Nanobody designs against a DUF6303 family protein

Target sequence, possibly one domain of the protein: MTTYRVVLAQGPRGNWRLFVALPGRVADWPTEEFAGTAIPSVSARAAALGRLGYRLAAGAFWGWDEDSDTAGGVILLAGAEVQPA

Starting nanobody, numbered sequentially like the target: QVQLVESGGGSVQAGGSLRLSCAASGNTYSLLKMGWFRQGPGKEREGVASIRIYDGGTYYTDSVKGRFTISQDNAKNTIYLQMNSLKPEDTAMYFCAGRSHSDIGRGSIDYFGYWGRGTQVTVSS

Backbone model:
């Protein structure tokens, strides 16, 4: 079964986005945006993936990482393996 | 695998302009962020500008703000660095770099896993 990477990324206002990286253009990637600034729960991420037509791959888990923004602050990111639902 | 190839370097007098290009090829869908770094003679490599591919957010180091502009053309998998009002201290080897979605969640201290070979920019007084 082919798997892809999902990324949950914190935006510049603290807002969260989830997108599935697919072959092709970034603008065409399936994407969900979350309300508010709270870290989306594992169940909220799964629901968003389901709306996009994906599910976590068997045994997959979310791993966390960080990046820097233009103001020198921290941007949080998480990644996991997914497959078509 | 992603390959990054810089172009547009050269020699220019102070006050002049250059435009760097970085073309990405291979599995380019893997890239979440691209950027420009530079290393001058006897200096450590430093970040210059970056752009988040997924939302367009940009970063500039203070010494280039107002003079340099990073941009992207996703149809060509290419980023650009427009360098205006160049100064001798901008002389450096300029490198394109990219961060992959496959690196997310690994706790890596290296935020950029792909690097070009660099293009030389020389600014004479």
């Amino acid at each position: 079964m082919t798997t892809y990477r999902v990324v949950l990324a914190q935006g510049p206002r603290g807002n969260w986005r989830l997108f599935v990286a697919l072959p092709g253009r970034v603008a065409d990637w399936p994407t969900e945006e979350f309300a508010g600034t709270a870290i989306p729960s594992v169940s909220a991420r799964a629901a968003a993936l389901g709306r996009l037509g994906y599910r976590l791959a068997a045994g997959a888990f979310w791993g966390w990482d960080e990046d820097s923004d233009t103001a020198g602050g921290v941007i949080l990111l998480a990644g996991a393996e997914v497959q078509p639902a | 695998q992603v390959q990054l190839v810089e172009s547009g370097g050269g020699s220019v007098q102070a006050g002049g302009s250059l435009r760097l290009s970085c073309a990405a090829s291979g599995n380019t869908y893997s890239l979440l962020k691209m950027g420009w770094f530079r290393q001058g003679p006897g200096k450590e490599r430093e970040g210059v500008a970056s752009i988040r591919i997924y939302d367009g957010g940009t970063y500039y180091t203070d010494s280039v703000k107002g003079r340099f502009t990073i941009s992207q053309d996703n149809a060509k998998n290419t980023i650009y660095l427009q360098m205006n009002s160049l100064k001798p201290e901008d002389t450096a080897m300029y490198f394109c770099a990219g961060r992959s979605h496959s690196d997310i969640g690994r706790g890596s201290i290296d935020y950029f896993g792909y690097w070009g070979r660099g293009t030389q920019v020389t600014v004479s007084s």

All structures and binding changes here come from computational prediction, not from laboratory measurement.

1. The first design makes two swaps in the nanobody, Y59->G and G105->Y. Y59 in CDR2 rests on target T70, and G105 in CDR3 grazes target G63, W64 and D65. Predicted binding is essentially unchanged, so the starting nanobody remains the working design. Y105 meets target G63, while G59 has no stable contact and binder I104 loses a backbone hydrogen bond to target R5. Gains and losses may cancel.

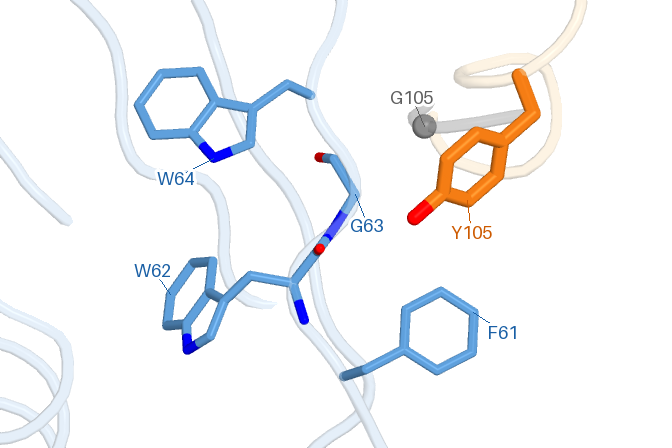
G105->Y near target G63 and W64, with the old binder overlaid on the new pose (old side chain gray, new orange, target residues blue). Only one of the repeated predictions is pictured each time, with dashes for its possible hydrogen bonds; the text follows the consensus of the predictions, so the two can differ.

2. R99->Y replaces a CDR3 arginine that forms salt bridges with target D65 and D67 and hydrogen-bonds to the backbone of target E66. Predicted binding stays about level, and the swap is dropped. Y99 hydrogen-bonds to target D65, and binder T58 and I104 add contacts, which may offset the missing charge pairs.

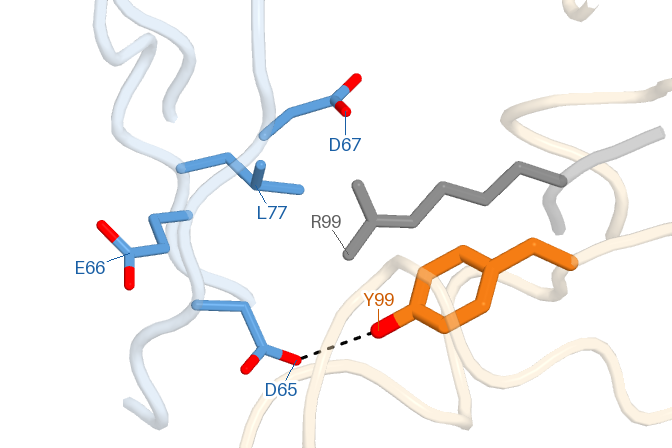
R99->Y beside target D65, E66 and D67.

3. Y29->L and R99->E alter a CDR1 tyrosine lying against target L22 and P23, along with the same salt-bridging arginine. There is no clear predicted gain or loss, and neither swap is kept. L29 holds both contacts and adds target A21, while E99 sits near the like-charged target D67. New contacts elsewhere may compensate, but the salt bridges of R99 appear dispensable here.

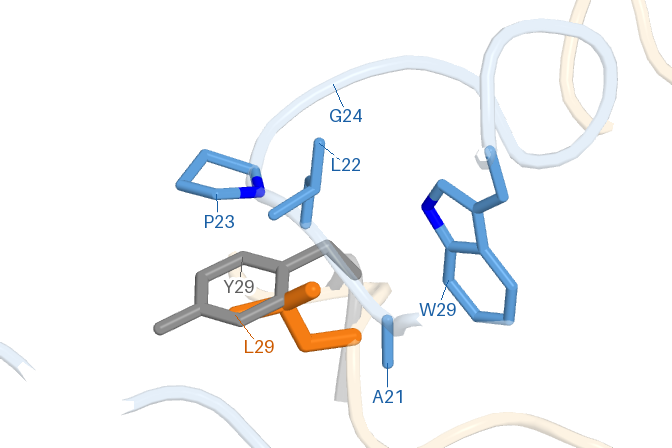
Y29->L beside target A21, L22 and P23.

4. T58->S removes a methyl group from a CDR2 residue that brushes target T70. With predicted binding about the same, T58 stays. Serine only skims target D69 and T70, so the methyl probably contributes little.

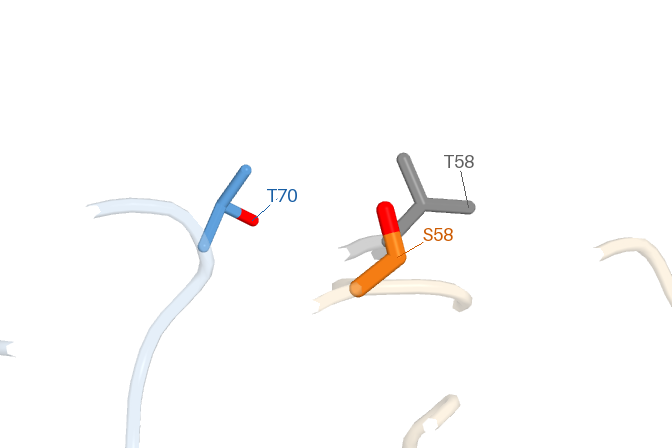
T58->S next to target T70.

5. D103->E lengthens an acidic CDR3 side chain in marginal contact with target D65. Predicted binding is improved, and this becomes the working design. E103 makes the same marginal contact, so the contacts do not explain the gain.

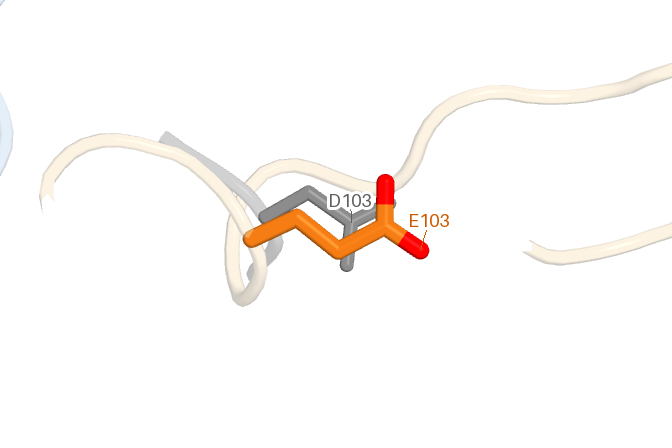
D103->E, with no target residue near enough to draw.

6. I109->S puts a small polar residue in place of a CDR3 isoleucine that leans on target E66. The result is a predicted gain, and the swap is carried forward. S109 has no stable contact here, but binder R99 now packs against target D67, and binder Y111 against target E66 and D67. Removing hydrophobic bulk may let the loop settle onto this acidic stretch.

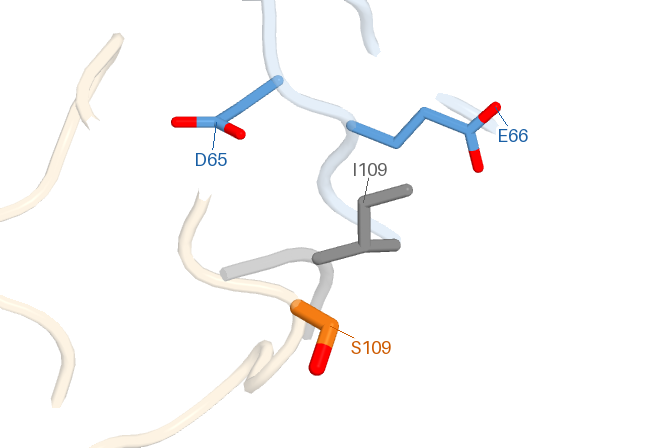
I109->S near target D65 and E66.

7. Y54->K and Y59->F change two CDR2 tyrosines. Y54 sits on target A9 and F19 with a backbone hydrogen bond to target R17, and Y59 lies along target D69, T70 and A71. Predicted binding is sharply reduced, and both swaps are discarded. The nanobody cannot be placed reliably, so its new contacts are unknown. A charged lysine plausibly suits the hydrophobic patch poorly, though the two swaps are not separated.

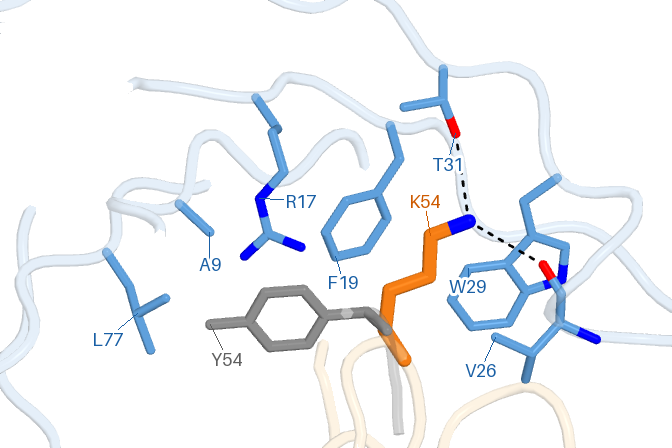
Y54->K with target A9, R17 and F19.

8. H101->F comes with E103->D, which restores the original aspartate. In CDR3, H101 touches target R5 and A21, while E103 just reaches target D65. The pair gives a predicted gain and enters the working design. F101 spreads over target R5, V7, F19, A21 and W29 and makes a backbone hydrogen bond to that arginine, while D103 stays peripheral. The pose shifts, and binder R52 gains a salt bridge to target D67. A nonpolar ring filling a largely hydrophobic patch is a likely reason, although this design does not isolate it.

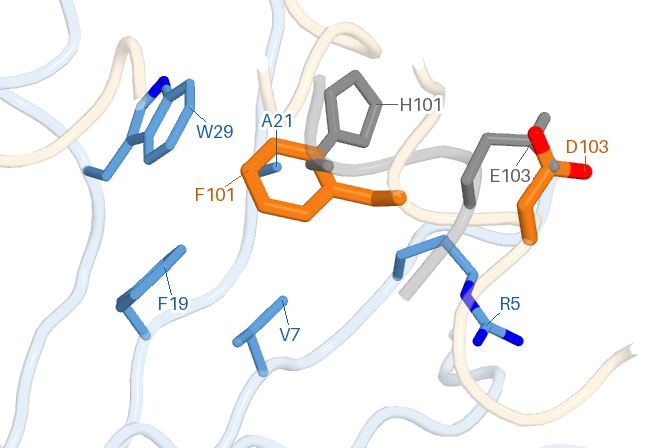
H101->F and E103->D with target R5, V7, F19, A21 and W29.

9. Y29->F, R52->Y and I104->G change one residue in each CDR. Y29 contacts target L22 and P23, R52 pairs with target D67 and D69 and touches target I75, and I104 covers target V7, L77, A78 and G79. A large predicted loss follows, leaving the working design as it is. In a shifted pose, F29 keeps its contacts, Y52 trades the salt bridges for a hydrogen bond to target D67, and G104 has no lasting contact. Losing the charge pairs, the hydrophobic packing or both could be responsible.

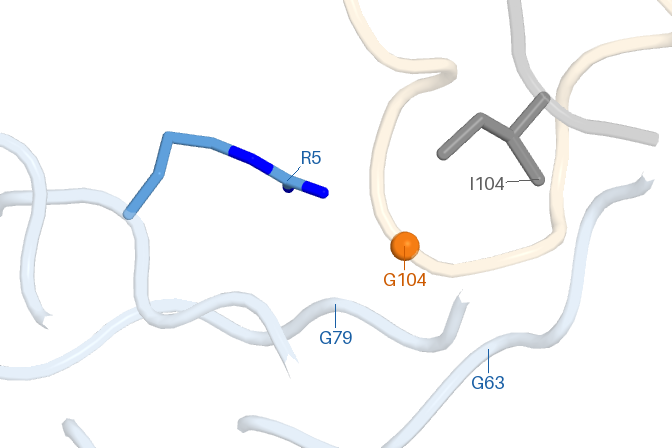
I104->G near target R5, G63 and G79, with the old binder overlaid on the new pose.

10. S102->D adds a negative charge at a CDR3 position that grazes target R5. Predicted binding is greatly reduced, so serine stays. D102 forms no salt bridge with that arginine. Binder R52 loses its bridges to target D67 and D69, and although binder R99 gains one to target D67, binder D110 also ends up near that acid. The added charge may disturb the wider network of charge pairs.

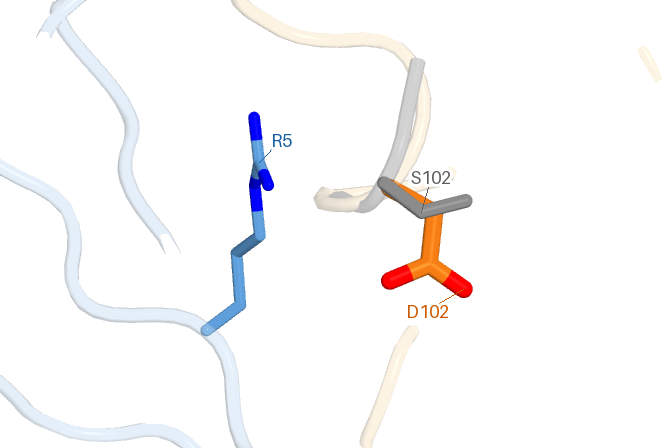
S102->D beside target R5.

11. Y111->N shrinks a CDR3 tyrosine that has no stable target contact in the working design. This brings a large predicted loss and is not kept. N111 makes no stable contact either, but binder R52 lets go of target I75 and loses both salt bridges, while binder R99 pairs with target D67. The tyrosine may act indirectly by supporting the loop's shape.

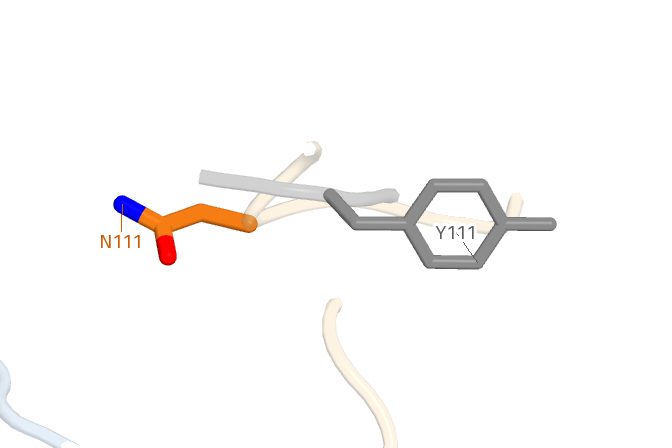
Y111->N, with no target residue close enough to show.

12. T58->Y and F101->G add a ring in CDR2 and remove one in CDR3. T58 makes backbone hydrogen bonds with target T70, and F101 covers the patch around target V7, F19 and W29. Predicted binding is much reduced, and neither swap stays. Y58 loses hold of the target, and G101 only brushes target R5. Binder L32 moves onto the vacated patch, apparently without making up for the ring, though the lost CDR2 bonds may also matter.

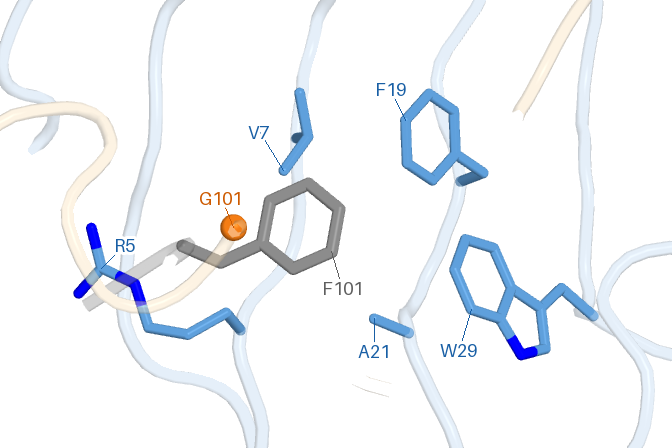
F101->G facing target V7, F19 and W29.

13. S30->L, Y54->W and G107->T are made together. S30 in CDR1 has no stable contact, Y54 rests on target A9 and F19, and G107 in CDR3 skims target D65. Predicted binding is improved, and all three join the working design. W54 keeps the tyrosine's partners, while L30 and T107 have no lasting contact. Binder R52 and Y59 pick up target S68, though R52 loses its bridge to target D69. The larger ring may cover the hydrophobic surface better, but no single swap can be credited.

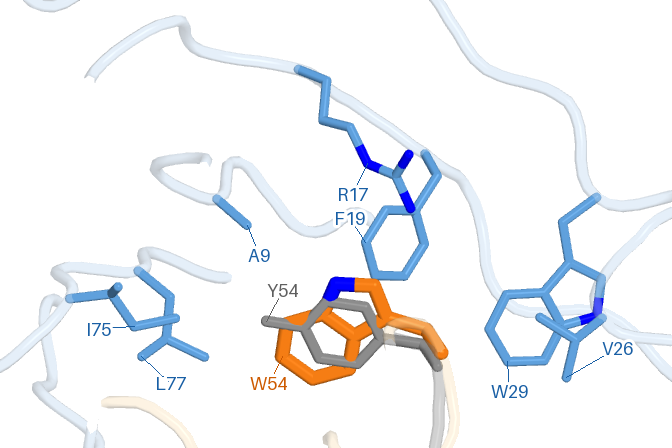
Y54->W among target A9, R17, F19 and V26.

14. S102->T adds a methyl group to the serine at the edge of target R5. Predicted binding is effectively unchanged, and the working design keeps serine. T102 packs against that arginine, so a small neutral residue seems tolerated here, in contrast to aspartate.

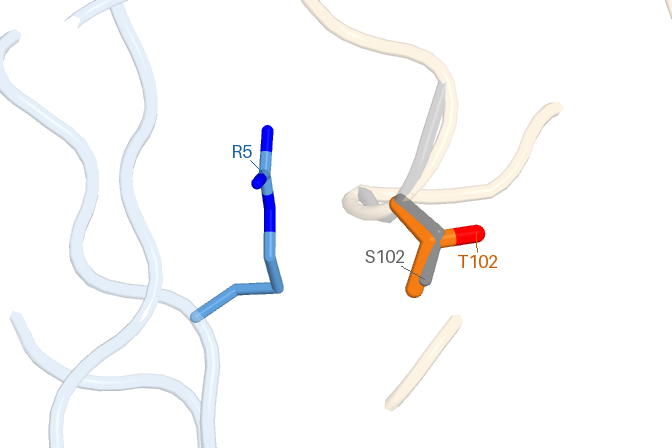
S102->T next to target R5.

15. F101->I and R106->W both fall in CDR3. F101 lies across the hydrophobic patch, and R106 pairs with target E81 while sitting near the like-charged target R5. The predicted loss is large, and the design is set aside. I101 retains only its contacts with target R5, and W106 lies against target F61. Branched isoleucine probably cannot span the surface that a flat ring covers, and the lost salt bridge may add to the cost.

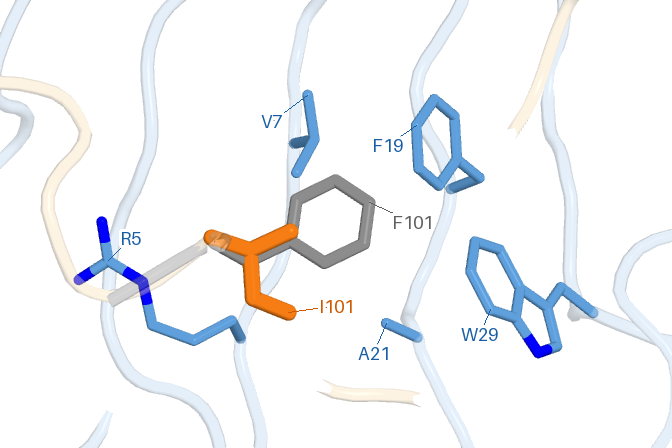
F101->I with target R5, V7, F19 and W29.

16. Y29->G, Y59->D and R106->P replace residues that touch target L22 and P23, target S68, and target E81, respectively. Predicted binding is strongly reduced, and none is carried forward. G29 only grazes its old partners, D59 meets target T70, and P106 has no stable contact. The pose shifts, and binder R52 loses target D67 and S68. Lost packing, an extra acid near an acidic stretch and a loop constrained by proline could each contribute.

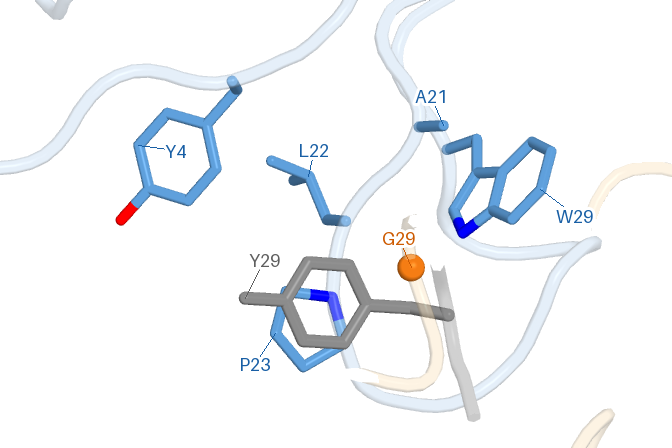
Y29->G beside target A21, L22 and P23.

17. Y59->L, F101->Q and G105->N are combined. Y59 touches target S68, F101 covers the hydrophobic patch, and G105 skims target G63 to D65. The outcome is a large predicted loss, so the working design stands. L59 keeps its contact and N105 meets target G63, but Q101 holds only target R5, and binder I104 loses its links to target R5 and V7. Polar glutamine probably suits the patch poorly, though the other swaps may share responsibility.

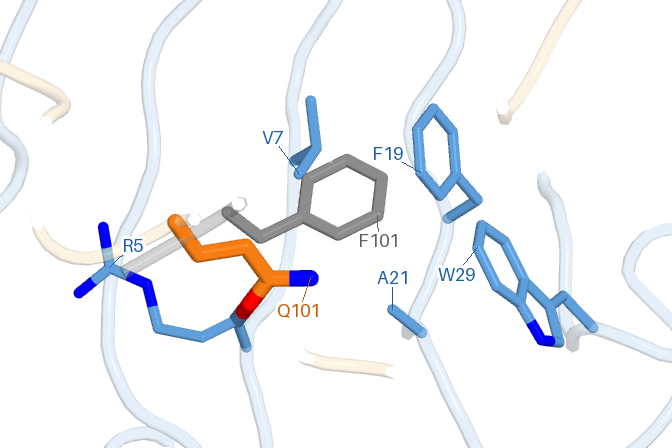
F101->Q facing target R5, V7, F19 and W29.

Design 13 is the best overall, with a confidently modelled interface and a large predicted gain over the start. It carries S30->L, Y54->W, H101->F, G107->T and I109->S.

Final sequence: QVQLVESGGGSVQAGGSLRLSCAASGNTYLLLKMGWFRQGPGKEREGVASIRIWDGGTYYTDSVKGRFTISQDNAKNTIYLQMNSLKPEDTAMYFCAGRSFSDIGRTSSDYFGYWGRGTQVTVSS

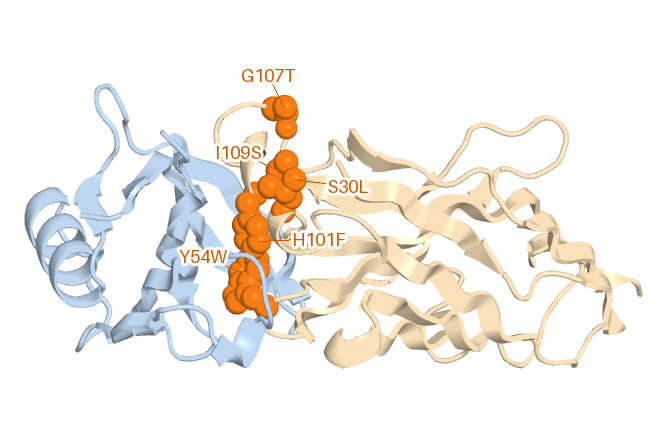
The final complex, with the target pale blue, the nanobody pale orange and side chains that differ from the start as orange spheres.

The predictions favor a binder that covers the hydrophobic face of the target's strands. That means aromatic rings at binder 101, over target V7, F19, A21 and nearby W29, and at binder 54, over target A9 and F19. Binder I104 adds aliphatic packing on target V7 and L77 to G79, while tyrosine or leucine at binder 29 covers target loop residues L22 and P23.

The target's acids are met by positive side chains: binder K33 and R52 at target D67, binder R106 at target E81, and the more replaceable binder R99 at target D65. The predictions also favor a small neutral residue at binder 102, serine over isoleucine at 109, and tyrosine at 111 despite its lack of direct contact.

The clearest things to avoid in the binder are aspartate at 102 and asparagine at 111. Removing the ring at 101, placing lysine at 54, cutting 29 or 104 to glycine, and replacing R52 or R106 also accompany large predicted losses, though each is seen only alongside other swaps.